# Fitting an antibody Fv to a charged face of LCK_01291

The site on UPF0122 protein LCK_01291, from Lactobacillaceae, poses a problem of mixed chemistry. Its helices carry many acidic side chains and a few basic ones, while its loops offer hydrophobic groups and backbone atoms. A binder has to cover this patchwork while paying for the water it strips from each polar group.

All structures and binding outcomes here come from prediction rather than experiment.

Target: MNFEEKNRINGLFGFYGELLTTKQQDYLRYYFEDDYSIVEIAEAELVSRQAVSDNIKRGIDQLVKYEHVLHLQRNFEARSAIEKQVQAYIDLHYRDDETLKQLVSQLLAHEIED

Starting Fv: VH: QVQLVQSGAEVKKPGASVKVSCKASGYSFGKRHINWVRQAPGQGLEWMGWILLNNGRTDYAQKVQGRVTMTADTSTSTAYMDLRSLRSDDTAVYYCARAIISDDGKESFVWGQGTTVTVSS VL: DIVMTQTPLSLSVTPGQPASISCKSSQSLVDDDGYNYLYWYLQKPGQPPQLLIYEASNRASGVPDRFSGSGSGTDFTLKISRVEAEDVGIYYCMQAFERPYTFGQGTKVEIK

The two are predicted to dock like this:
């Protein structure tokens, strides 16, 4: 799995991870966040390598399925790009409008928390 | 070969603390859970929690949550379990344990020898 | 917490005869891929526990083939085809499906 694909899956885990089983969540966290190999997870959890591999594969497939239907990651990225353009436009054309800056700052803070 | 050697027996009064050590040899300390399990006299086994040795992440059983702290020192390959506010019902043998994959590719579980903690007034 | 119930709690066996221990969980221990997070341990007198069976049916390293595990979901069985003197001790089932991991109350196996 290349760096870009690993980052994409880890991003999907951020949006949908709580919809996975507890075992899938644990193993995906070890594999993608902690950089464990399948053998290392198997040793850590006292499970077979095949059980680890199957849980990881099924967890990834579920995350991709959820994104294919719900598009939370795609929509977040698109919204974030527009938000950067809005901030740049305000900084260029309305930099002395502290009320507008404050409102946009509040909007961006709300989006991050969601 | 991985071995877990624990600290010696402790006698404590109610309200005190105890810190049990678990030293690993045969080096494989990093990306592993160390589990802590206790056994009261004449009773069964009770899982207390684990610590993940590479980043210090822990998970504690609800019954001991708030009174237990598990730590690890990678420079000495030693895990620690600190139990505070001791009560008489904390009297038990305390074990550390971890999983390994043996040379035959099968799973195995290595236990420390146990540390007897006696809490009496 | 998942409650693990063992039967019988005590078992007296003639050497060379079979023995069977049942373990029942309060909820299913099987994942979507069919793996059961059920484990069997033997604690011999004066010793720490030792792993016999992992994932319901896999023998741990160094465990003789007279030990076998079976079952799925909520009902599990450990069988000893021919009990030997060295098999004396307390047998525990344990679930590792969800934390906190929990043990059965134990089955004491004795030679008569």
């Amino acid at each position: 799995m290349n760096f870009e694909e690993k980052n994409r899956i880890n991003g999907l885990f951020g949006f949908y991870g709580e919809l996975l089983t507890t075992k899938q969540q644990d193993y995906l966290r070890y594999y993608f966040e902690d950089d464990y190999s399948i053998v290392e997870i198997a040793e850590a959890e006292l499970v077979s390598r095949q059980a680890v591999s199957d849980n990881i594969k099924r967890g990834i497939d579920q995350l991709v399925k959820y994104e294919h239907v719900l598009h939370l990651q795609r929509n977040f990225e698109a919204r974030s790009a527009i938000e950067k353009q809005v901030q740049a436009y305000i900084d260029l054309h309305y930099r002395d409008d502290e009320t507008l800056k404050q409102l946009v700052s509040q909007l961006l803070a709300h989006e991050i928390e969601d | 070969q991985v071995q877990l050697v624990q600290s010696g027996a402790e006698v404590k009064k109610p309200g005190a603390s105890v810190k049990v050590s678990c030293k690993a040899s045969g080096y494989s300390f990093g990306k592993r859970h160390i589990n802590w399990v206790r056994q009261a006299p004449g009773q069964g086994l009770e899982w207390m929690g684990w610590i993940l040795l590479n980043n210090g992440r822990t998970d504690y059983a609800q019954k001991v949550q708030g009174r237990v702290t598990m730590t690890a020192d990678t420079s000495t390959s030693t895990a620690y379990m600190d139990l505070r506010s001791l009560r008489s019902d904390d009297t038990a043998v305390y074990y550390c344990a971890r999983a390994i994959i043996s040379d035959d590719g099968k799973e195995s579980f290595v236990w420390g020898q146990g540390t007897t903690v006696t809490v009496s007034s | 917490d998942i409650v693990m119930t063992q039967t019988p709690l005590s078992l007296s066996v003639t050497p060379g005869q079979p023995a069977s221990i049942s373990c029942k969980s309060s909820q299913s221990l099987v994942d979507d891929d069919g793996y059961n997070y059920l484990y069997w341990y033997l604690q011999k007198p004066g010793q720490p526990p030792q792993l016999l069976i992992y994932e319901a049916s896999n023998r741990a390293s160094g465990v003789p083939d007279r030990f076998s595990g079976s079952g799925s979901g909520t009902d599990f069985t450990l069988k000893i085809s021919r009990v030997e003197a060295e098999d004396v001790g307390i047998y525990y089932c344990m679930q590792a499906f969800e934390r906190p991991y929990t043990f059965g109350q134990g089955t004491k196996v004795e030679i008569k």

Numbering is sequential along each chain, and binder residues are marked VH or VL. Each mutant is built on the running best, and only improvements are carried forward.

## CDR-L1 and the helix around target Asp54

Against the target, the VL Tyr35 to Asn form is predicted to perform far worse than the running best, here the starting design. The tyrosine lies across target Gln50, Ala51 and Asp54 and hydrogen bonds to Asp54. The mutant cannot be placed reliably, so we can only infer that asparagine is too short to cover this stretch.

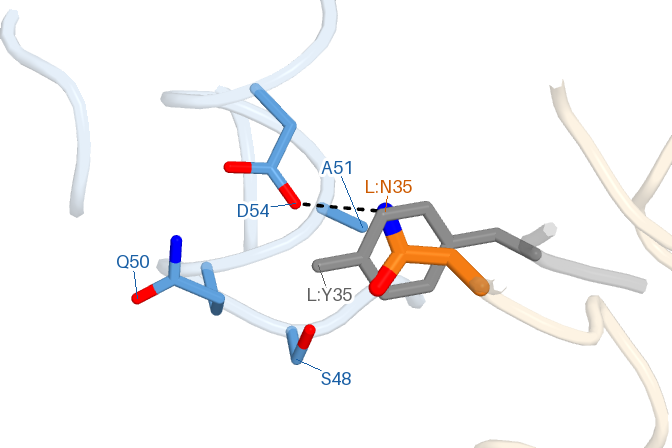
VL Tyr35 to Asn near target Gln50, Ala51 and Asp54, with the old side chain gray, the new one orange and target residues blue. Only one of the repeated predictions is pictured each time, with dashes for its possible hydrogen bonds; the text goes by what most predictions agree on, which may be fewer bonds.

Adding VL Asp33 to Asn should make binding tighter, and this mutation is kept. The aspartate forms a salt bridge with target Arg58 but also sits against target Asp54. Asparagine touches both and hydrogen bonds to Arg58, probably preserving a useful partner while relieving repulsion between acids. Elsewhere, VH Asn55 gains a hydrogen bond to target Asp34.

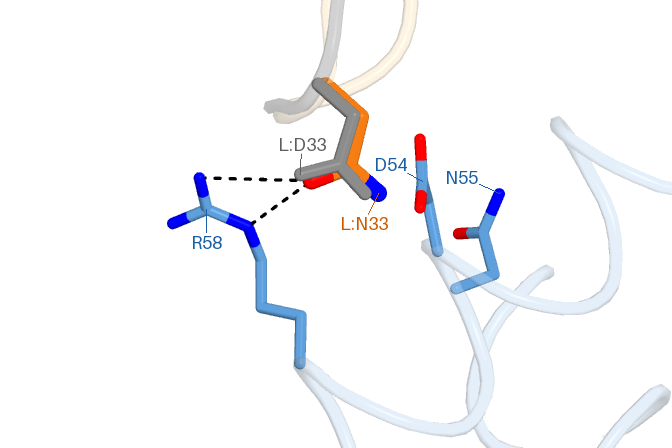
VL Asp33 to Asn beside target Asp54, Asn55 and Arg58.

## The VH loops, from target Asp34 to Leu46

In the VH Glu107 to Leu variant, the modelled bond with the target is stronger, making it the running best. Both side chains touch target Leu46, but leucine can do so without burying a charge, which likely explains the gain. The surroundings also shift: VH Ile101 reaches target Val39 and Ala42, while losses include the salt bridge from VH Lys31 to target Glu40.

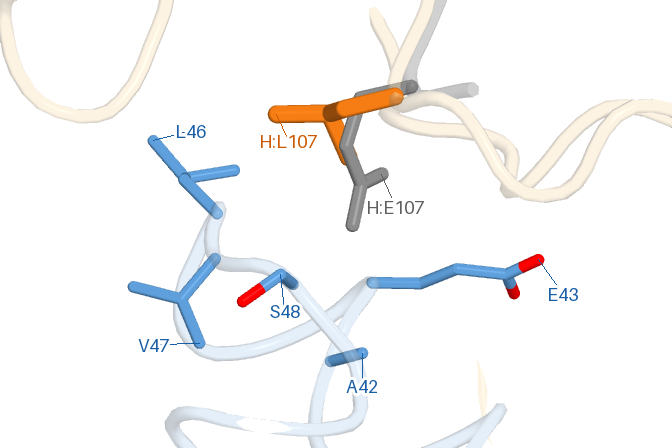
VH Glu107 to Leu near target Glu43, Leu46 and Val47.

The VH Lys31 to Asn form is predicted to perform on a par with the running best. Lysine hydrogen bonds to the backbone of target Asp34 and Asp35, whereas asparagine bonds to target Glu40. Both rest against target Tyr36 and Glu40, so this looks like an even exchange.

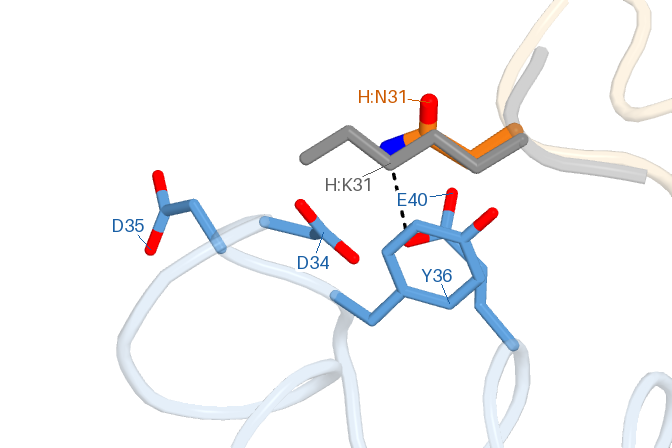
VH Lys31 to Asn among target Asp34, Asp35, Tyr36 and Glu40.

Changing VH Arg57 to Gln should make little difference to binding. The salt bridge to target Asp34 disappears, and glutamine finds no lasting partner. Salt bridges often barely repay the cost of desolvating their charges, which may be the case here.

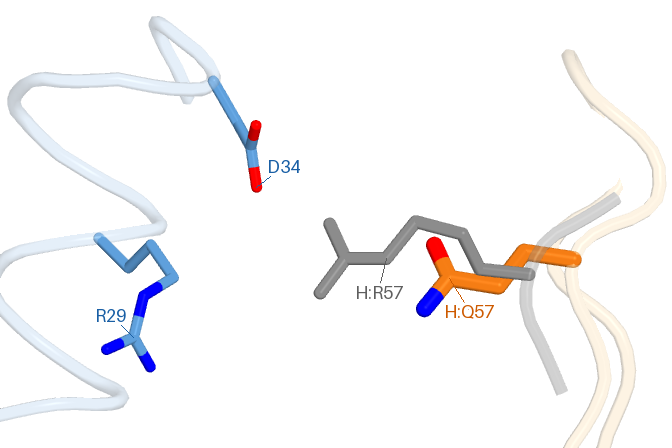
VH Arg57 to Gln near target Arg29 and Asp34.

With VH Arg98 to Lys, computed binding is about as strong as in the running best. Either residue forms a salt bridge with target Glu43, suggesting that the shape of the positive group matters little.

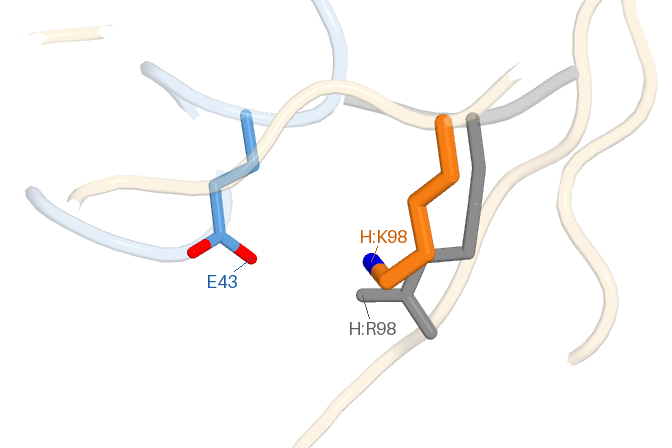
VH Arg98 to Lys opposite target Glu43.

## The VL side of the interface

Against the target, the VL Arg99 to Tyr form is expected to match the running best. Arginine pairs with target Asp26, while tyrosine makes no persistent contact. This salt bridge also appears dispensable.

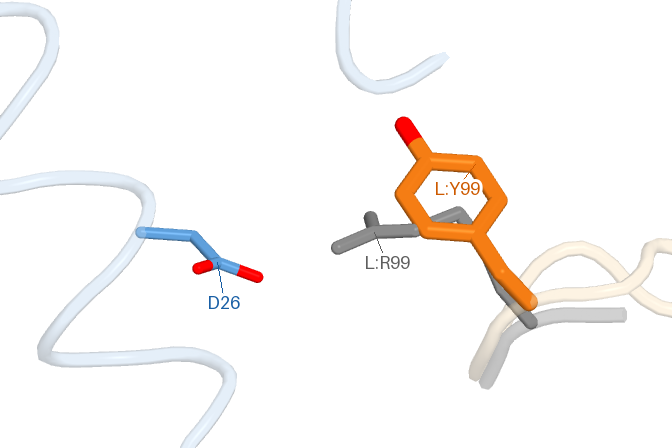
VL Arg99 to Tyr near target Asp26.

Introducing VL Phe97 to Gln should leave binding much the same. Phenylalanine hydrogen bonds to target Lys23 through its backbone, and glutamine only grazes that lysine. VL Tyr37 meanwhile trades a hydrogen bond to target Tyr27 for one to target Asn55. The phenyl ring seems to contribute little.

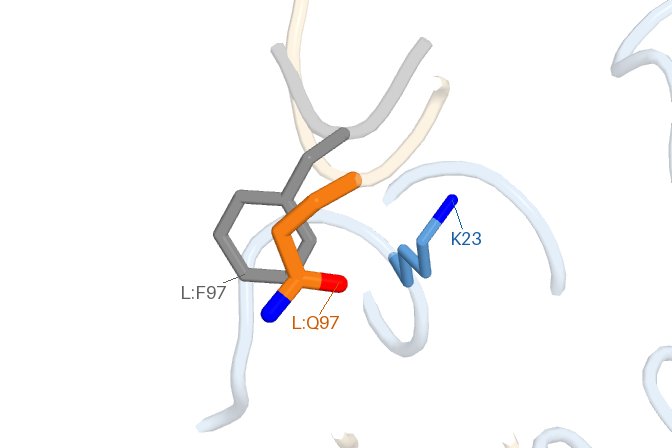
VL Phe97 to Gln beside target Lys23.

In the VL Tyr54 to Asp variant, predicted binding is weaker than in the running best. This framework tyrosine only brushes target Ser48, and aspartate holds no contact, so the direct change hardly explains the result. Neighbouring VL Glu55 does lose its close fit against Ser48. The ring may support that glutamate, or an adjacent acid may disturb it.

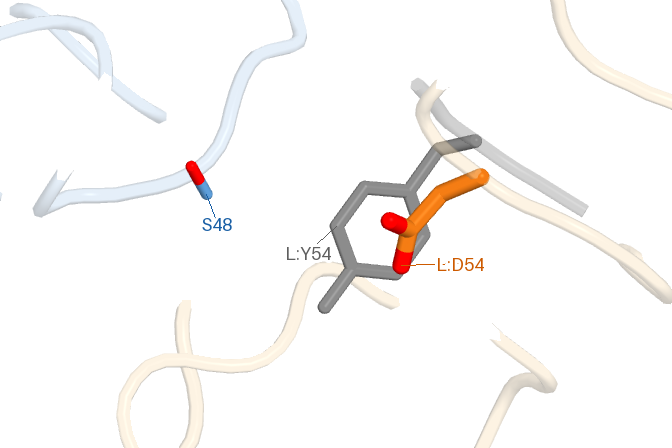
VL Tyr54 to Asp near target Ser48.

The VL Asn33 to Gln form is modelled as level with the running best. In the current complex, asparagine touches target Asp54 and hydrogen bonds to its backbone. The longer glutamine leans on target Asn55 and Arg58 instead. That either amide serves fits the idea that removing the original negative charge is what helps.

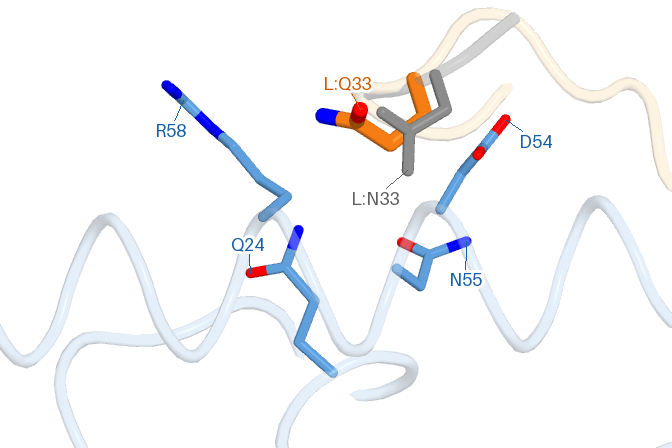
VL Asn33 to Gln with target Gln24, Asp54, Asn55 and Arg58.

## CDR-H1 and CDR-L2, from target Glu40 to Ser48

Adding VH Arg32 to Ile should leave affinity about where it is. Arginine forms salt bridges with target Glu40 and Glu43, and isoleucine has no stable contact. Its neighbours may compensate: VH Lys31 regains its bridge to Glu40, and VH His33 engages target Tyr36.

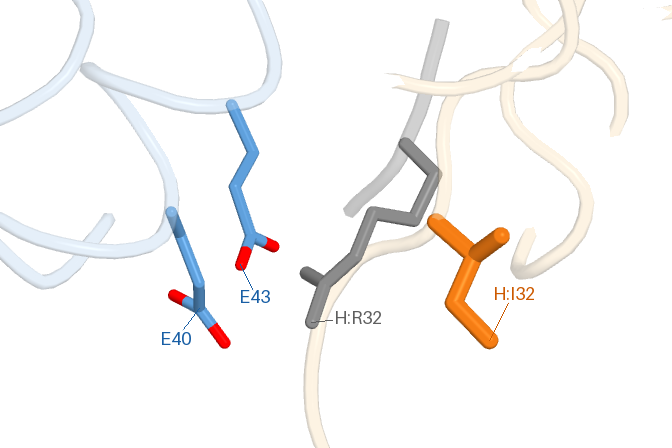
VH Arg32 to Ile opposite target Glu40 and Glu43.

In the VL Glu55 to Arg variant, the predicted bond with the target is far weaker than in the running best. Glutamate nestles against target Val47 and Ser48, hydrogen bonding to both the backbone and side chain of the serine. No trustworthy arrangement emerges for the mutant. Presumably arginine, a bulkier hydrogen bond donor, cannot replace an acceptor fitted to this loop.

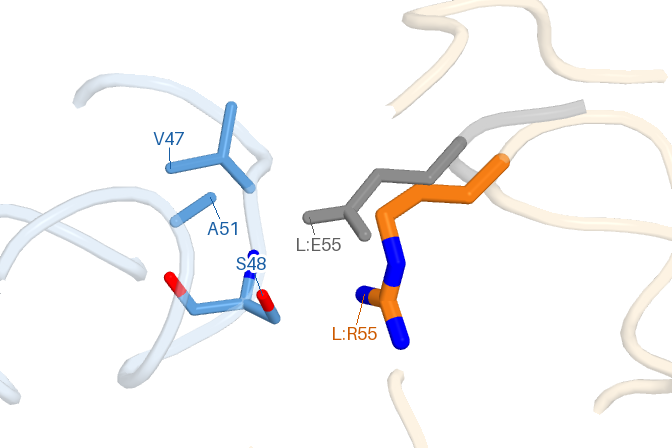
VL Glu55 to Arg near target Val47, Ser48 and Ala51.

The VH His33 to Ser form is predicted to outperform the running best, and replaces it. Histidine touches target Tyr30 and Ala44 and hydrogen bonds to Tyr30. Serine stays against Ala44 and bonds to its backbone. VH Trp50 now bonds to that backbone too, VH Asn35 meets target Leu46, and VH Leu52 returns to Tyr30. The smaller residue probably lets its neighbours settle closer, outweighing losses such as the bridge from VH Arg57 to target Asp34.

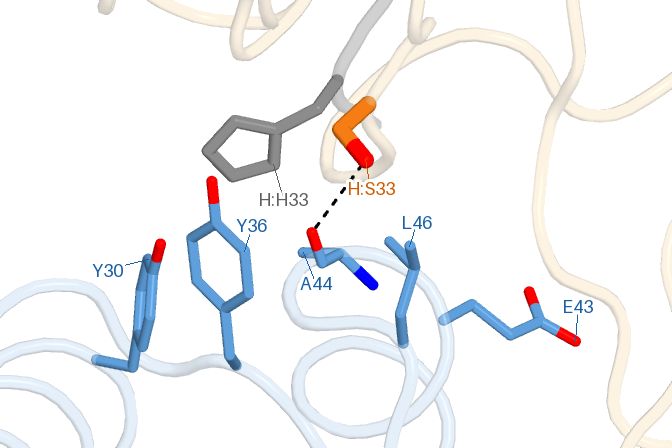
VH His33 to Ser among target Tyr30, Ala44 and Leu46.

## Helix contacts from CDR-L1, CDR-L3 and CDR-H3

Changing VL Tyr35 to Arg should make no real difference to binding. Arginine still covers target Gln50 and Ala51, and a salt bridge to target Asp54 replaces the tyrosine's hydrogen bond. Set beside the asparagine mutant, this suggests that the position needs reach and a donor group more than an aromatic ring.

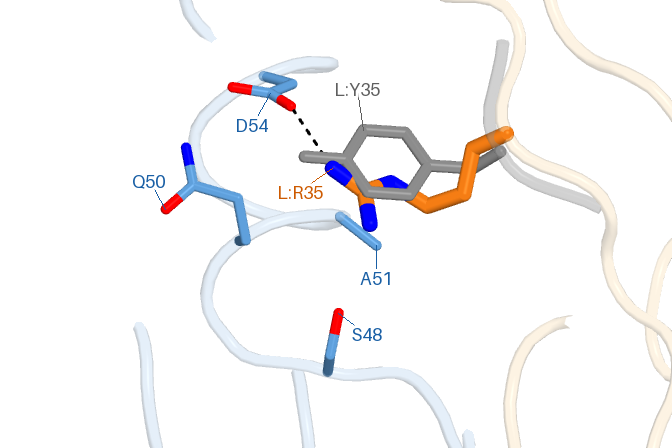
VL Tyr35 to Arg near target Gln50, Ala51 and Asp54.

With VL Phe97 to Tyr, modelled binding is as strong as in the running best. Both rings lie against target Lys23, and the backbone hydrogen bond to it persists. The added hydroxyl finds no target partner.

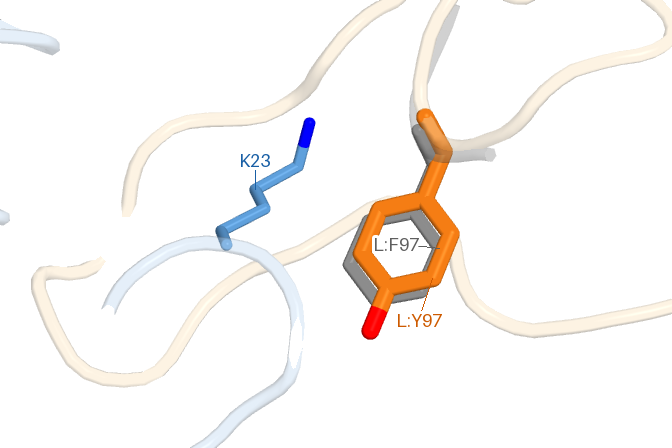
VL Phe97 to Tyr beside target Lys23.

The VH Ile101 to Val form is expected to perform on a par with the running best. The shorter valine gives up target Ala42 but still touches target Val39, Glu43 and Arg49, and its backbone still bonds to Glu43. That is apparently enough.

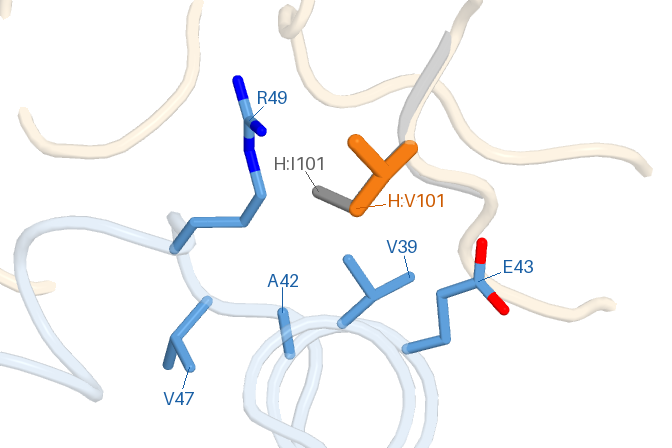
VH Ile101 to Val among target Val39, Ala42, Glu43 and Arg49.

## The whole interface

The best design carries VL Asp33 to Asn, VH Glu107 to Leu and VH His33 to Ser. Its interface is modelled with confidence, and it is predicted to bind far better than the start.

Final Fv: VH: QVQLVQSGAEVKKPGASVKVSCKASGYSFGKRSINWVRQAPGQGLEWMGWILLNNGRTDYAQKVQGRVTMTADTSTSTAYMDLRSLRSDDTAVYYCARAIISDDGKLSFVWGQGTTVTVSS VL: DIVMTQTPLSLSVTPGQPASISCKSSQSLVDDNGYNYLYWYLQKPGQPPQLLIYEASNRASGVPDRFSGSGSGTDFTLKISRVEAEDVGIYYCMQAFERPYTFGQGTKVEIK

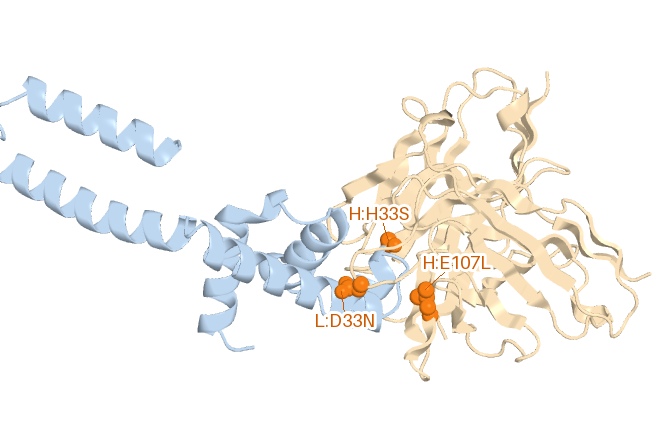
The final complex, with the target pale blue, the binder pale orange and side chains that differ from the start as orange spheres.

The predictions favor a binder built around the target loop from Leu46 to Ser48. VH Ala99, VH Leu107, VH Phe109 and VL Tyr101 give target Leu46 a largely nonpolar surround, while VL Glu55 supplies an acceptor for target Ser48, with VL Tyr54 alongside. On the helices, they favor a small polar residue at VH 33 by target Ala44, a branched hydrophobe at VH 101, and, facing target Asp54, a neutral amide at VL 33 and a long donor at VL 35.

They disfavor acids at VH 107, VL 33 and VL 54, a bulky histidine at VH 33, a short side chain at VL 35 and charge reversal at VL 55. Although the site is rich in acids, the salt bridges from VH Arg32, VH Arg57 and VL Arg99 can each be given up singly at little predicted cost.